The target was a putative glutamine amidotransferase from bacteria, or possibly one domain of it. Its binding site was formed largely by loops, with strands and helices contributing aromatic, aliphatic and charged side chains.

Target sequence: MFEGKPVIGVMPLLDEERDSYWMLPGYMKGLEEQGAIPLMPPLTGNADMLDYFLESCDGFILTGGQDVSPALYGQEPSERCGIMSGLRDCMDAYILRGAVERDKAVLGICRGHQLMNAVFGGTLYQDLPSEAPSEVEHRMKPPYDRCAHMVKLLPGAPLHALLGREDLPVNSCHHQAVKELAGPFKAMAVATDGLIEGIYMPDRRFVWGVQWHPEFSYRSSRENRDILGALVEAAKRR

Starting design, an 81-residue minibinder: MMTVEELNEVLSKIQDARDASGAAPRRATPEDAEARDELLAVVRDAGDEDLLEHLGQYKYMNGRPFTKEEAEQLLAAVRSR

The two are predicted to dock like this:
């Protein structure tokens, strides 16, 4: 907390070609508009530094990007598995476990949603087109602030309660997805083809994952602003 | 400078061509990197935050850097407006 505003750690993206960290403006601007202070930690495996961020940040966003390593859920990468980052996997898993232990607010977006499931004992489809073909479009063309398909918001889950609606149009660009849901999570949003696209921990104040991209649609979507706002509100609370 | 809608039209054509080819991504070359750097420099010098943001979104969502040919296609479109 700084001057009454929660500090949200936004996990760094990695550009291996340029050997650099990077960040999309939508993560940062979306949080700022909700009254939070977004902070990007460096990409590190140093436990003392990670413990510092776990103590000093009020909440976290697990960002999208590279494929989640199948080793996290006990599998070998298939030929269709894309580029992975062991360093991102390790850092994000450490932060996720520590934040859940401290009951701090966590929102996993796209890759972050998938990583949350894998870390707590679930599995992923490594490649949807080969493992679970569907007529639902999960890899849309630009512009990415438009919607590709609908999700059903499950009654009795916090996302349905937050938004007060039965379904939501979402953007979509992913080829991996939740396959077996981890025991600590419940589903809260499901695509029309049965894919789990929203998850939450019922035993925590705010540990949510979504498969779509609020960081691209928040300007045009009140519902996606409300999701970011719910994270920020949860981060204000102990 | 081109509009975000015009940029997205060019990006959509690039994606269509990639999908039609079915080719696996090739390793980036120094020429690919040089062309991408020129594209980004032109957009940055114009001060167009919206174009830079949408180029970043495409890179992020697709995970595959532009080839020299793709970067030159985008650059030509940027300069034609």
């Amino acid at each position: 907390m700084f001057e009454g505003k929660p500090v949200i750690g936004v996990m760094p993206l990695l550009d291996e070609e340029r050997d650099s960290y990077w960040m999309l403006p939508g993560y940062m601007k979306g949080l700022e508009e909700q009254g939070a202070i977004p902070l990007m930690p460096p990409l590190t495996g140093n436990a003392d530094m990670l413990d510092y961020f776990l103590e000093s940040c009020d909440g976290f966003i697990l960002t999208g990007g590279q494929d989640v390593s199948p080793a996290l859920y006990g599998q070998e990468p298939s030929e269709r598995c894309g580029i992975m980052s062991g360093l991102r996997d390790c850092m994000d898993a450490y932060i996720l476990r520590g934040a859940v232990e401290r009951d701090k607010a966590v929102l996993g977006i796209c890759r972050g949603h998938q990583l949350m499931n894998a870390v707590f004992g679930g599995t992923l489809y490594q490649d949807l087109p080969s493992e679970a073909p569907s007529e639902v479009e999960h890899r849309m063309k630009p512009p990415y602030d438009r919607c590709a398909h609908m999700v059903k918001l499950l009654p009795g889950a916090p996302l349905h309660a937050l938004l007060g609606r039965e379904d939501l149009p979402v953007n979509s660009c992913h080829h991996q997805a939740v396959k077996e849901l981890a025991g600590p999570f419940k589903a809260m949003a499901v695509a029309t083809d049965g894919l789990i696209e929203g998850i939450y921990m019922p035993d925590r104040r705010f540990v949510w994952g979504v498969q779509w991209h609020p960081e691209f649609s928040y300007r045009s979507s009140r519902e996606n602003r409300d999701i970011l706002g719910a994270l920020v509100e949860a981060a204000k609370r102990r | 400078m081109m509009t975000v809608e015009e940029l997205n039209e060019v990006l959509s054509k690039i994606q269509d061509a990639r999908d039609a080819s079915g080719a696996a991504p090739r390793r980036a070359t120094p020429e690919d990197a040089e062309a991408r750097d020129e594209l980004l420099a032109v957009v940055r010098d114009a001060g167009d935050e919206d174009l830079l943001e949408h180029l970043g979104q495409y890179k992020y969502m697709n995970g595959r850097p532009f080839t020299k040919e793709e970067a030159e296609q985008l650059l030509a479109a940027v300069r034609s407006r």

All structures here were computed, and every statement about binding is a prediction from a modeled interface rather than a measurement.

The first trial made N62M in the binder loop after helix 3, and binding was predicted to be about the same. Asparagine had hydrogen-bonded to the target's Y144, whereas methionine only grazed R139, Y144 and C173. Binder D19 also lost its salt bridge to R139, but new contacts from helix 1 may have compensated. The starting design was kept.

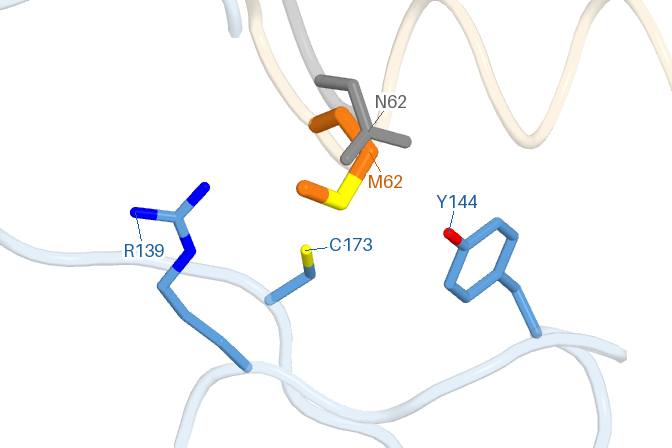
N62M beside target R139, Y144 and C173, with the old side chain in gray, the new one in orange and target residues in blue. Dashes in these pictures mark polar contacts in a single prediction; the text follows the consensus of the predictions, so the two can differ.

For A33G, in helix 2, the model suggested that affinity stayed where it was. Alanine and glycine both merely brushed the target's E17, so the methyl group apparently contributed little. The mutation was not retained.

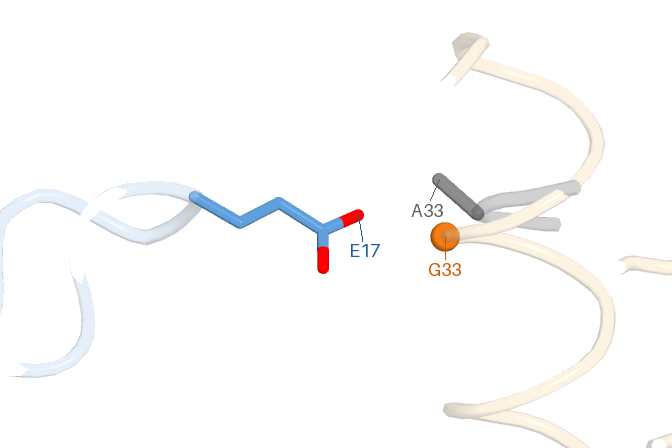
A33G beside target E17.

When M61L, in helix 3, was compared with the best design so far, the predicted advantage lay with the existing design. Methionine had rested against the target's Y144, C173, H213 and F216, but the variant could not be placed reliably. Branched leucine may have fitted poorly where a flexible, unbranched chain had been accommodated.

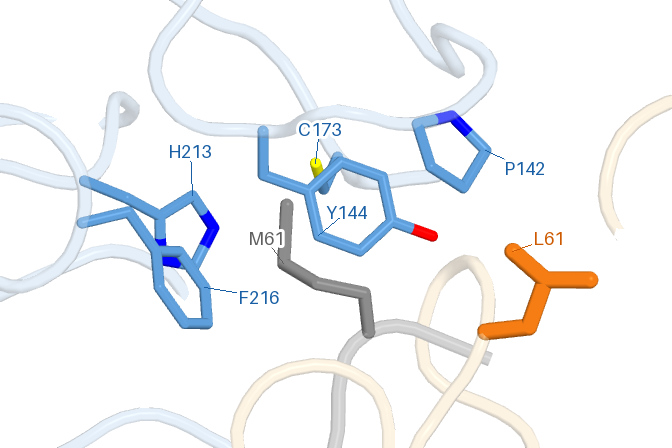
M61L with target P142, Y144, C173, H213 and F216.

The Y60R variant, also altered in helix 3, looked like neither a better nor a worse binder in the model. Tyrosine had nestled among the target's L13, W22, L24, G64, H213 and F216, hydrogen-bonding to Y27, E215 and the G64 backbone. The arginine variant's position was uncertain, so the tie was weak evidence that this pocket accepted a charge. Tyrosine stayed.

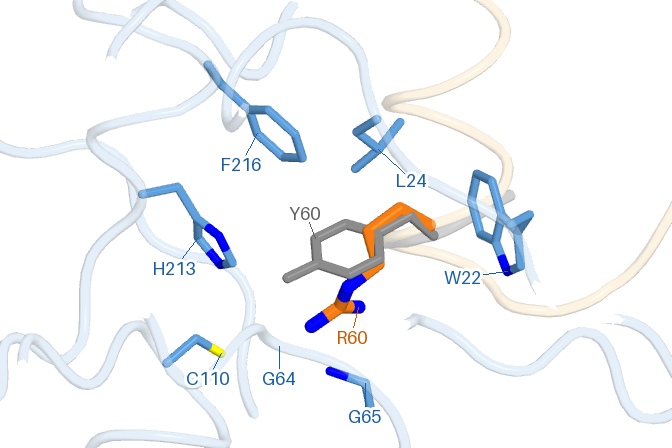
Y60R with target W22, L24, G64, G65, H213 and F216.

With D16Q, R36S, G56D and Y60I together, predicted affinity decreased. The mutations removed the charges that had paired binder D16 with target K141 and binder R36 with target E17. They also put a carboxylate near the target's hydrophobic W22 and L24 and took away the ring at position 60. Any of these could have hurt, and no dependable structure emerged to distinguish them. All were discarded.

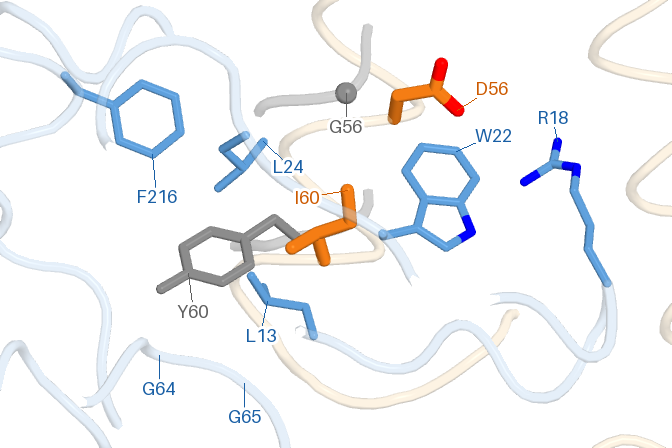
Y60I and G56D with target L13, R18, W22, L24 and F216.

When K59I and M61A were made in helix 3, computed binding went up. Isoleucine gave up lysine's salt bridge to the target's D15 but still leaned on W22, while binder R36 now paired with D15. Alanine kept contact with the target's Y144, C173 and F216, though not H213. Given the leucine result, a small residue may have seated the helix more easily, but neither mutation was tested alone. The pair was carried forward.

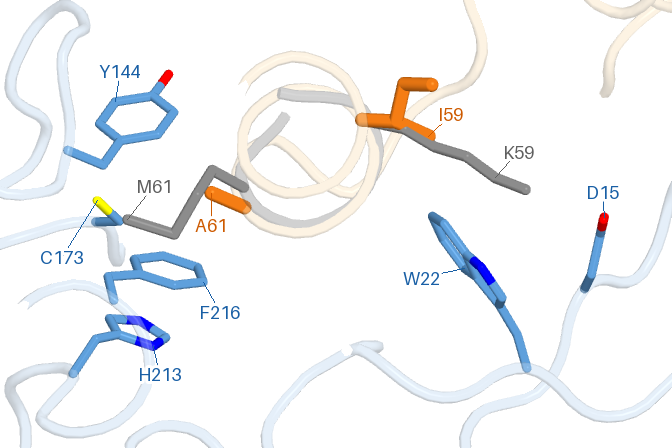
M61A and K59I with target D15, W22, Y144, C173, H213 and F216.

The next trial introduced Y60H, which was predicted to improve binding. Histidine preserved the packing against the target's L13, W22, L24, Y27, G64 and F216 and the hydrogen bond to Y27, while losing tyrosine's bonds to the G64 and G65 backbone. Elsewhere, binder P25 reached target I83. The smaller polar ring may have fitted more comfortably, although the contacts alone did not explain the gain. This became the best design so far.

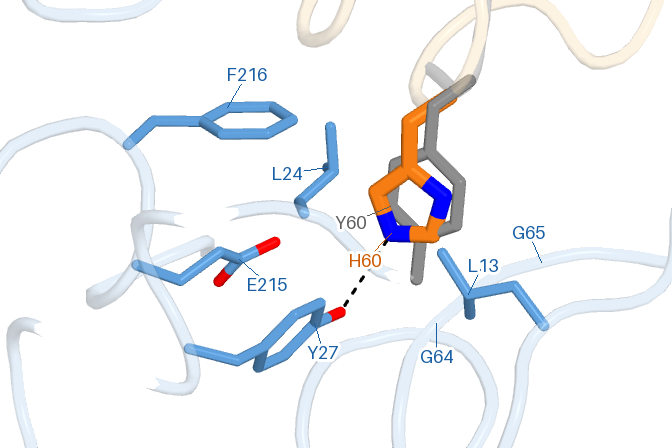
Y60H with target L13, L24, Y27, G64, G65, E215 and F216.

The model suggested that R36F with H60Y left affinity lower than before. In helix 2, phenylalanine lay against the target's R18, relieving a close approach of positive charges but sacrificing the D15 salt bridge. Tyrosine regained its bond to the G64 backbone, while binder P25 and I59 lost their contacts with I83 and W22. The decline was consistent with a preference for histidine, though R36F could have contributed. Neither change was kept.

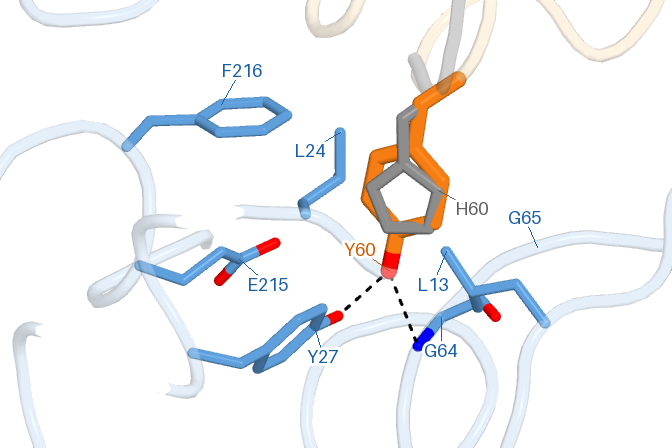
H60Y with target L13, L24, Y27, G64, G65, E215 and F216.

Three loop mutations, A24P, P25N and R64Q, gave the variant the predicted advantage over the best design so far. Asparagine touched the target's G82 as well as I83, which proline had already reached. Binder positions 24 and 64 made no lasting contact before or after. The new proline might have stiffened its loop, but the benefit could not be assigned to one mutation. All three were adopted.

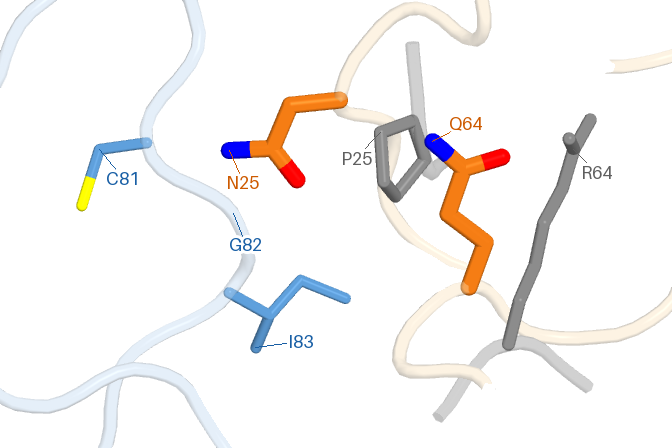
P25N and R64Q, with target C81, G82 and I83.

The A33K variant looked, by prediction, about as good a binder as its parent. Alanine's backbone had by now formed a hydrogen bond to the target's R18; lysine instead lay against E17 without forming a salt bridge. The exchange was apparently even, and alanine remained.

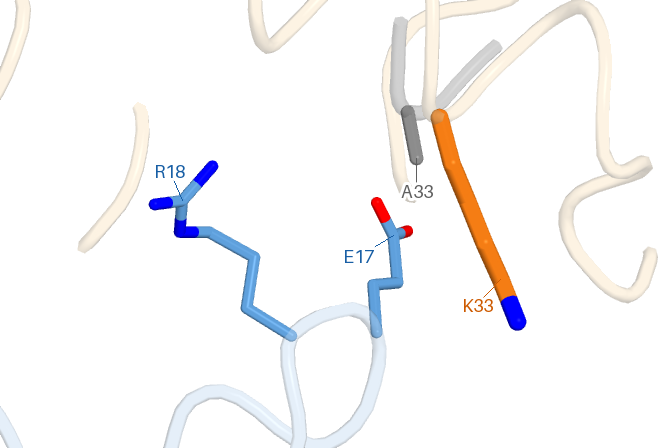
A33K beside target E17 and R18.

When A33K was combined with R36F, V43I and I59K, expected affinity increased. Lysine 59 formed salt bridges to the target's D15 and E17 while still resting on W22. It thus took over the acidic partners of binder R36, whose replacement made no persistent contact and removed a positive charge near target R18. K33 again met E17, position 43 stayed off the interface, and binder P24 and R27 gained contacts with target R80 and I83. Since A33K alone had been neutral, the gain plausibly came from this rearrangement of charges, though that was not isolated. This set became the best design so far.

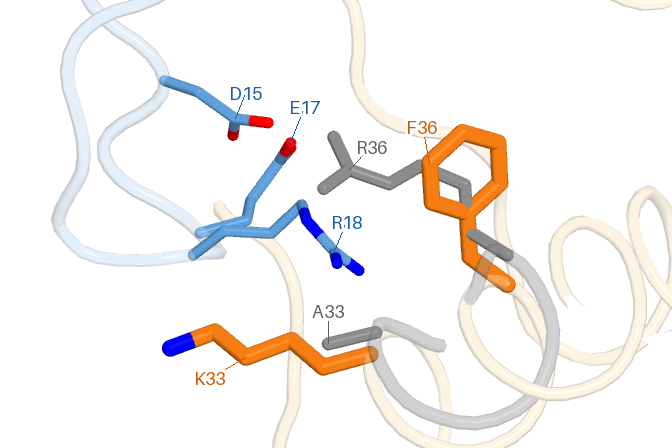
R36F and A33K with target D15, E17 and R18.

With N8H, D19H, N25H and L40K, modeled binding went down sharply. The histidines at 8 and 25 preserved contact with the target's P142 and G82, and H8 added P143. However, H19 lost the salt bridge to target R139, and K40 put a positive charge beside target R18, where leucine had packed. These electrostatic changes were likely culprits, although several packing contacts elsewhere also disappeared. The variant was set aside.

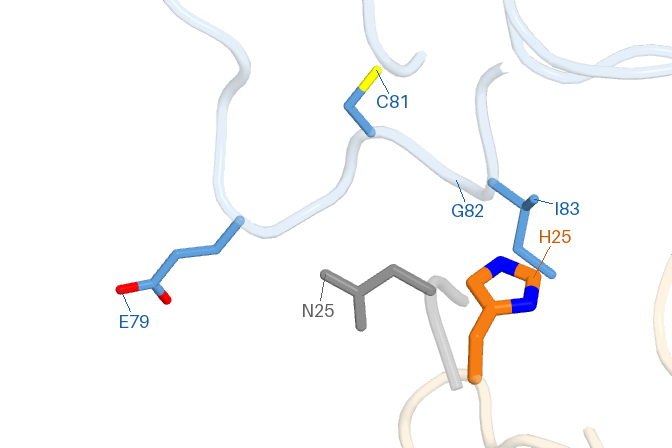
N25H with target E79, C81, G82 and I83.

Making V4P, S12G and F66Y was predicted to compromise binding severely. Glycine barely reached the target's K141, against which serine had rested, and binder R27 lost contact with target I83. Positions 4 and 66 had no stable target contact in either design. Such modest differences hardly explained the loss, though proline and glycine can both destabilize a helix and might have disturbed helix 1. None was retained.

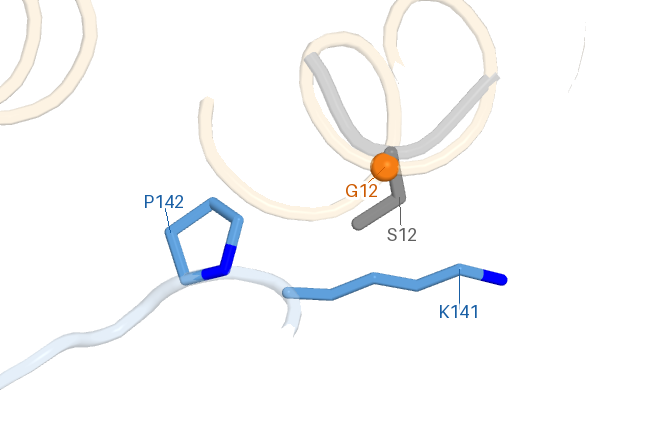
S12G beside target K141 and P142.

For N62T, the model suggested essentially unchanged affinity. Asparagine had hydrogen-bonded to the target's R139 and Y144, while the shorter threonine only skimmed Y144. Binder Q15 also lost its bond to the R139 backbone. As with methionine, asparagine's bonds seemed dispensable, but the existing design was kept.

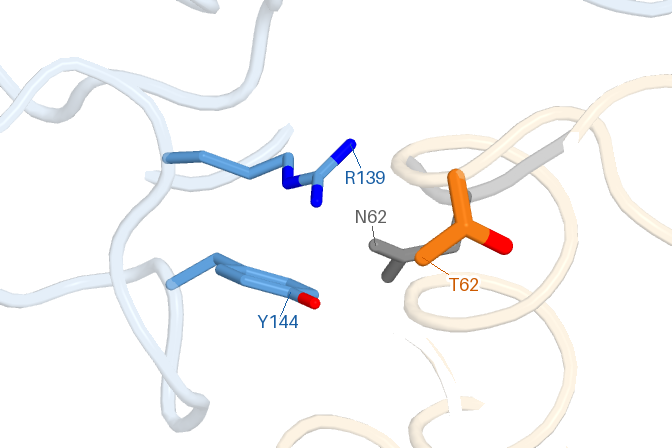
N62T beside target R139 and Y144.

Against Q15K, D16N, A28N and H60N together, the best design so far held a large predicted advantage. Q15 had bonded to the backbone of target R139 and M140, D16 had paired with K141, A28 had just reached E17, and H60 had occupied the pocket. The variant had no trustworthy placement, so the cause was uncertain. Adding positive charge and removing negative charge beside basic residues could have been costly, as could losing the ring. The mutations were dropped.

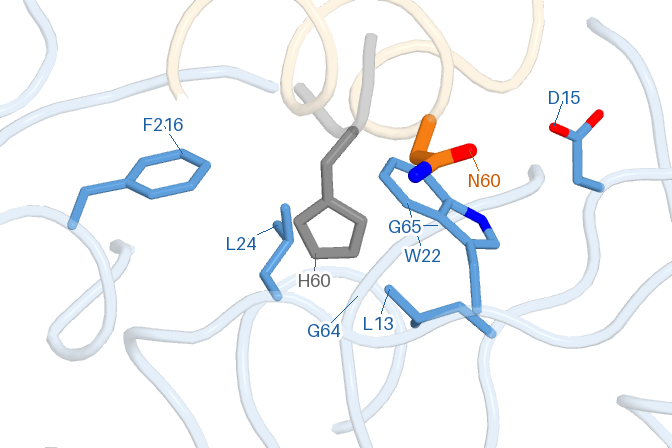
H60N, with the variant laid onto the earlier design's pose, among target L13, D15, W22, L24, G64, G65 and F216.

Alone, S12G looked like neither a better nor a worse binder in the model. Contact with the target's K141 faded again, while binder Q57 gained contact with Y144. The earlier severe loss therefore seemed to require V4P or F66Y, separately or in combination with the other changes. Serine was kept.

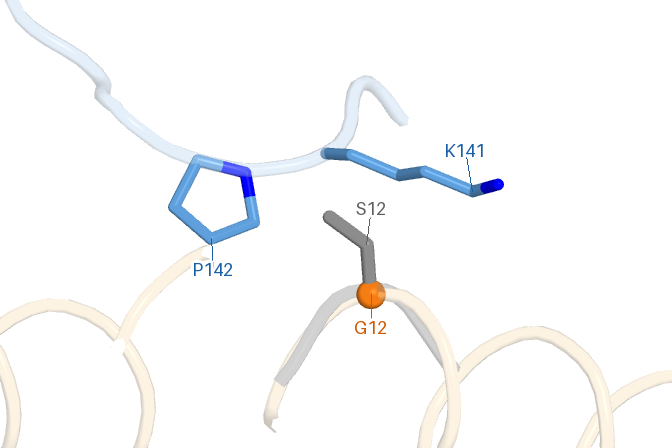
S12G beside target K141 and P142.

The best design overall came from the eleventh trial and carried A24P, P25N, A33K, R36F, V43I, Y60H, M61A and R64Q, with K59 restored. It was predicted to bind far better than the start, through a confidently modeled interface.

Final design: MMTVEELNEVLSKIQDARDASGAPNRRATPEDKEAFDELLAVIRDAGDEDLLEHLGQYKHANGQPFTKEEAEQLLAAVRSR

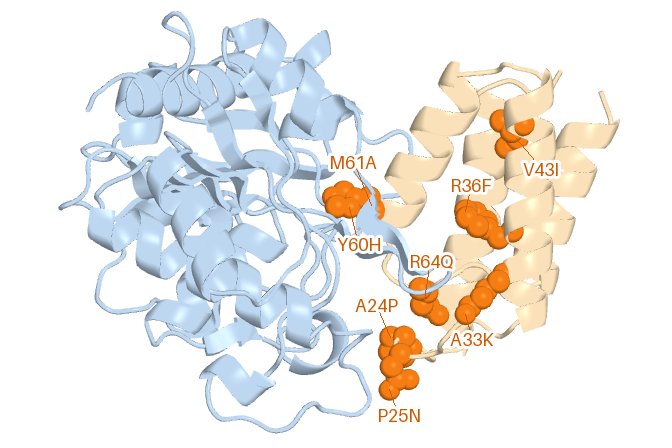
The whole final complex, with the target in pale blue, the binder in pale orange and side chains that differ from the start as orange spheres.

The predictions favored an interface centered on the binder's helix 3. Position 60 did best with histidine, a compact ring that packed among the target's L13, W22, L24 and F216 and hydrogen-bonded to Y27. Position 61 accommodated alanine against Y144, C173 and F216, whereas leucine fared poorly. Lysine at 59 suited both the face of W22 and the acidic D15 and E17, although its support, like alanine's, came from combined mutations.

Around this center, the favored design set binder acids D16, D19, D37 and E53 opposite target K141, R139, R18 and R219, placed the nonpolar L40 against R18, and laid the loop carrying P24, N25 and R27 along target R80, G82 and I83. Positions 12, 33 and 62 tolerated the single changes tried. With less certainty, since these changes came in groups, the predictions argued against removing the acids of helix 1, placing a positive charge beside target R18, introducing proline into helix 1, or putting isoleucine or asparagine at position 60.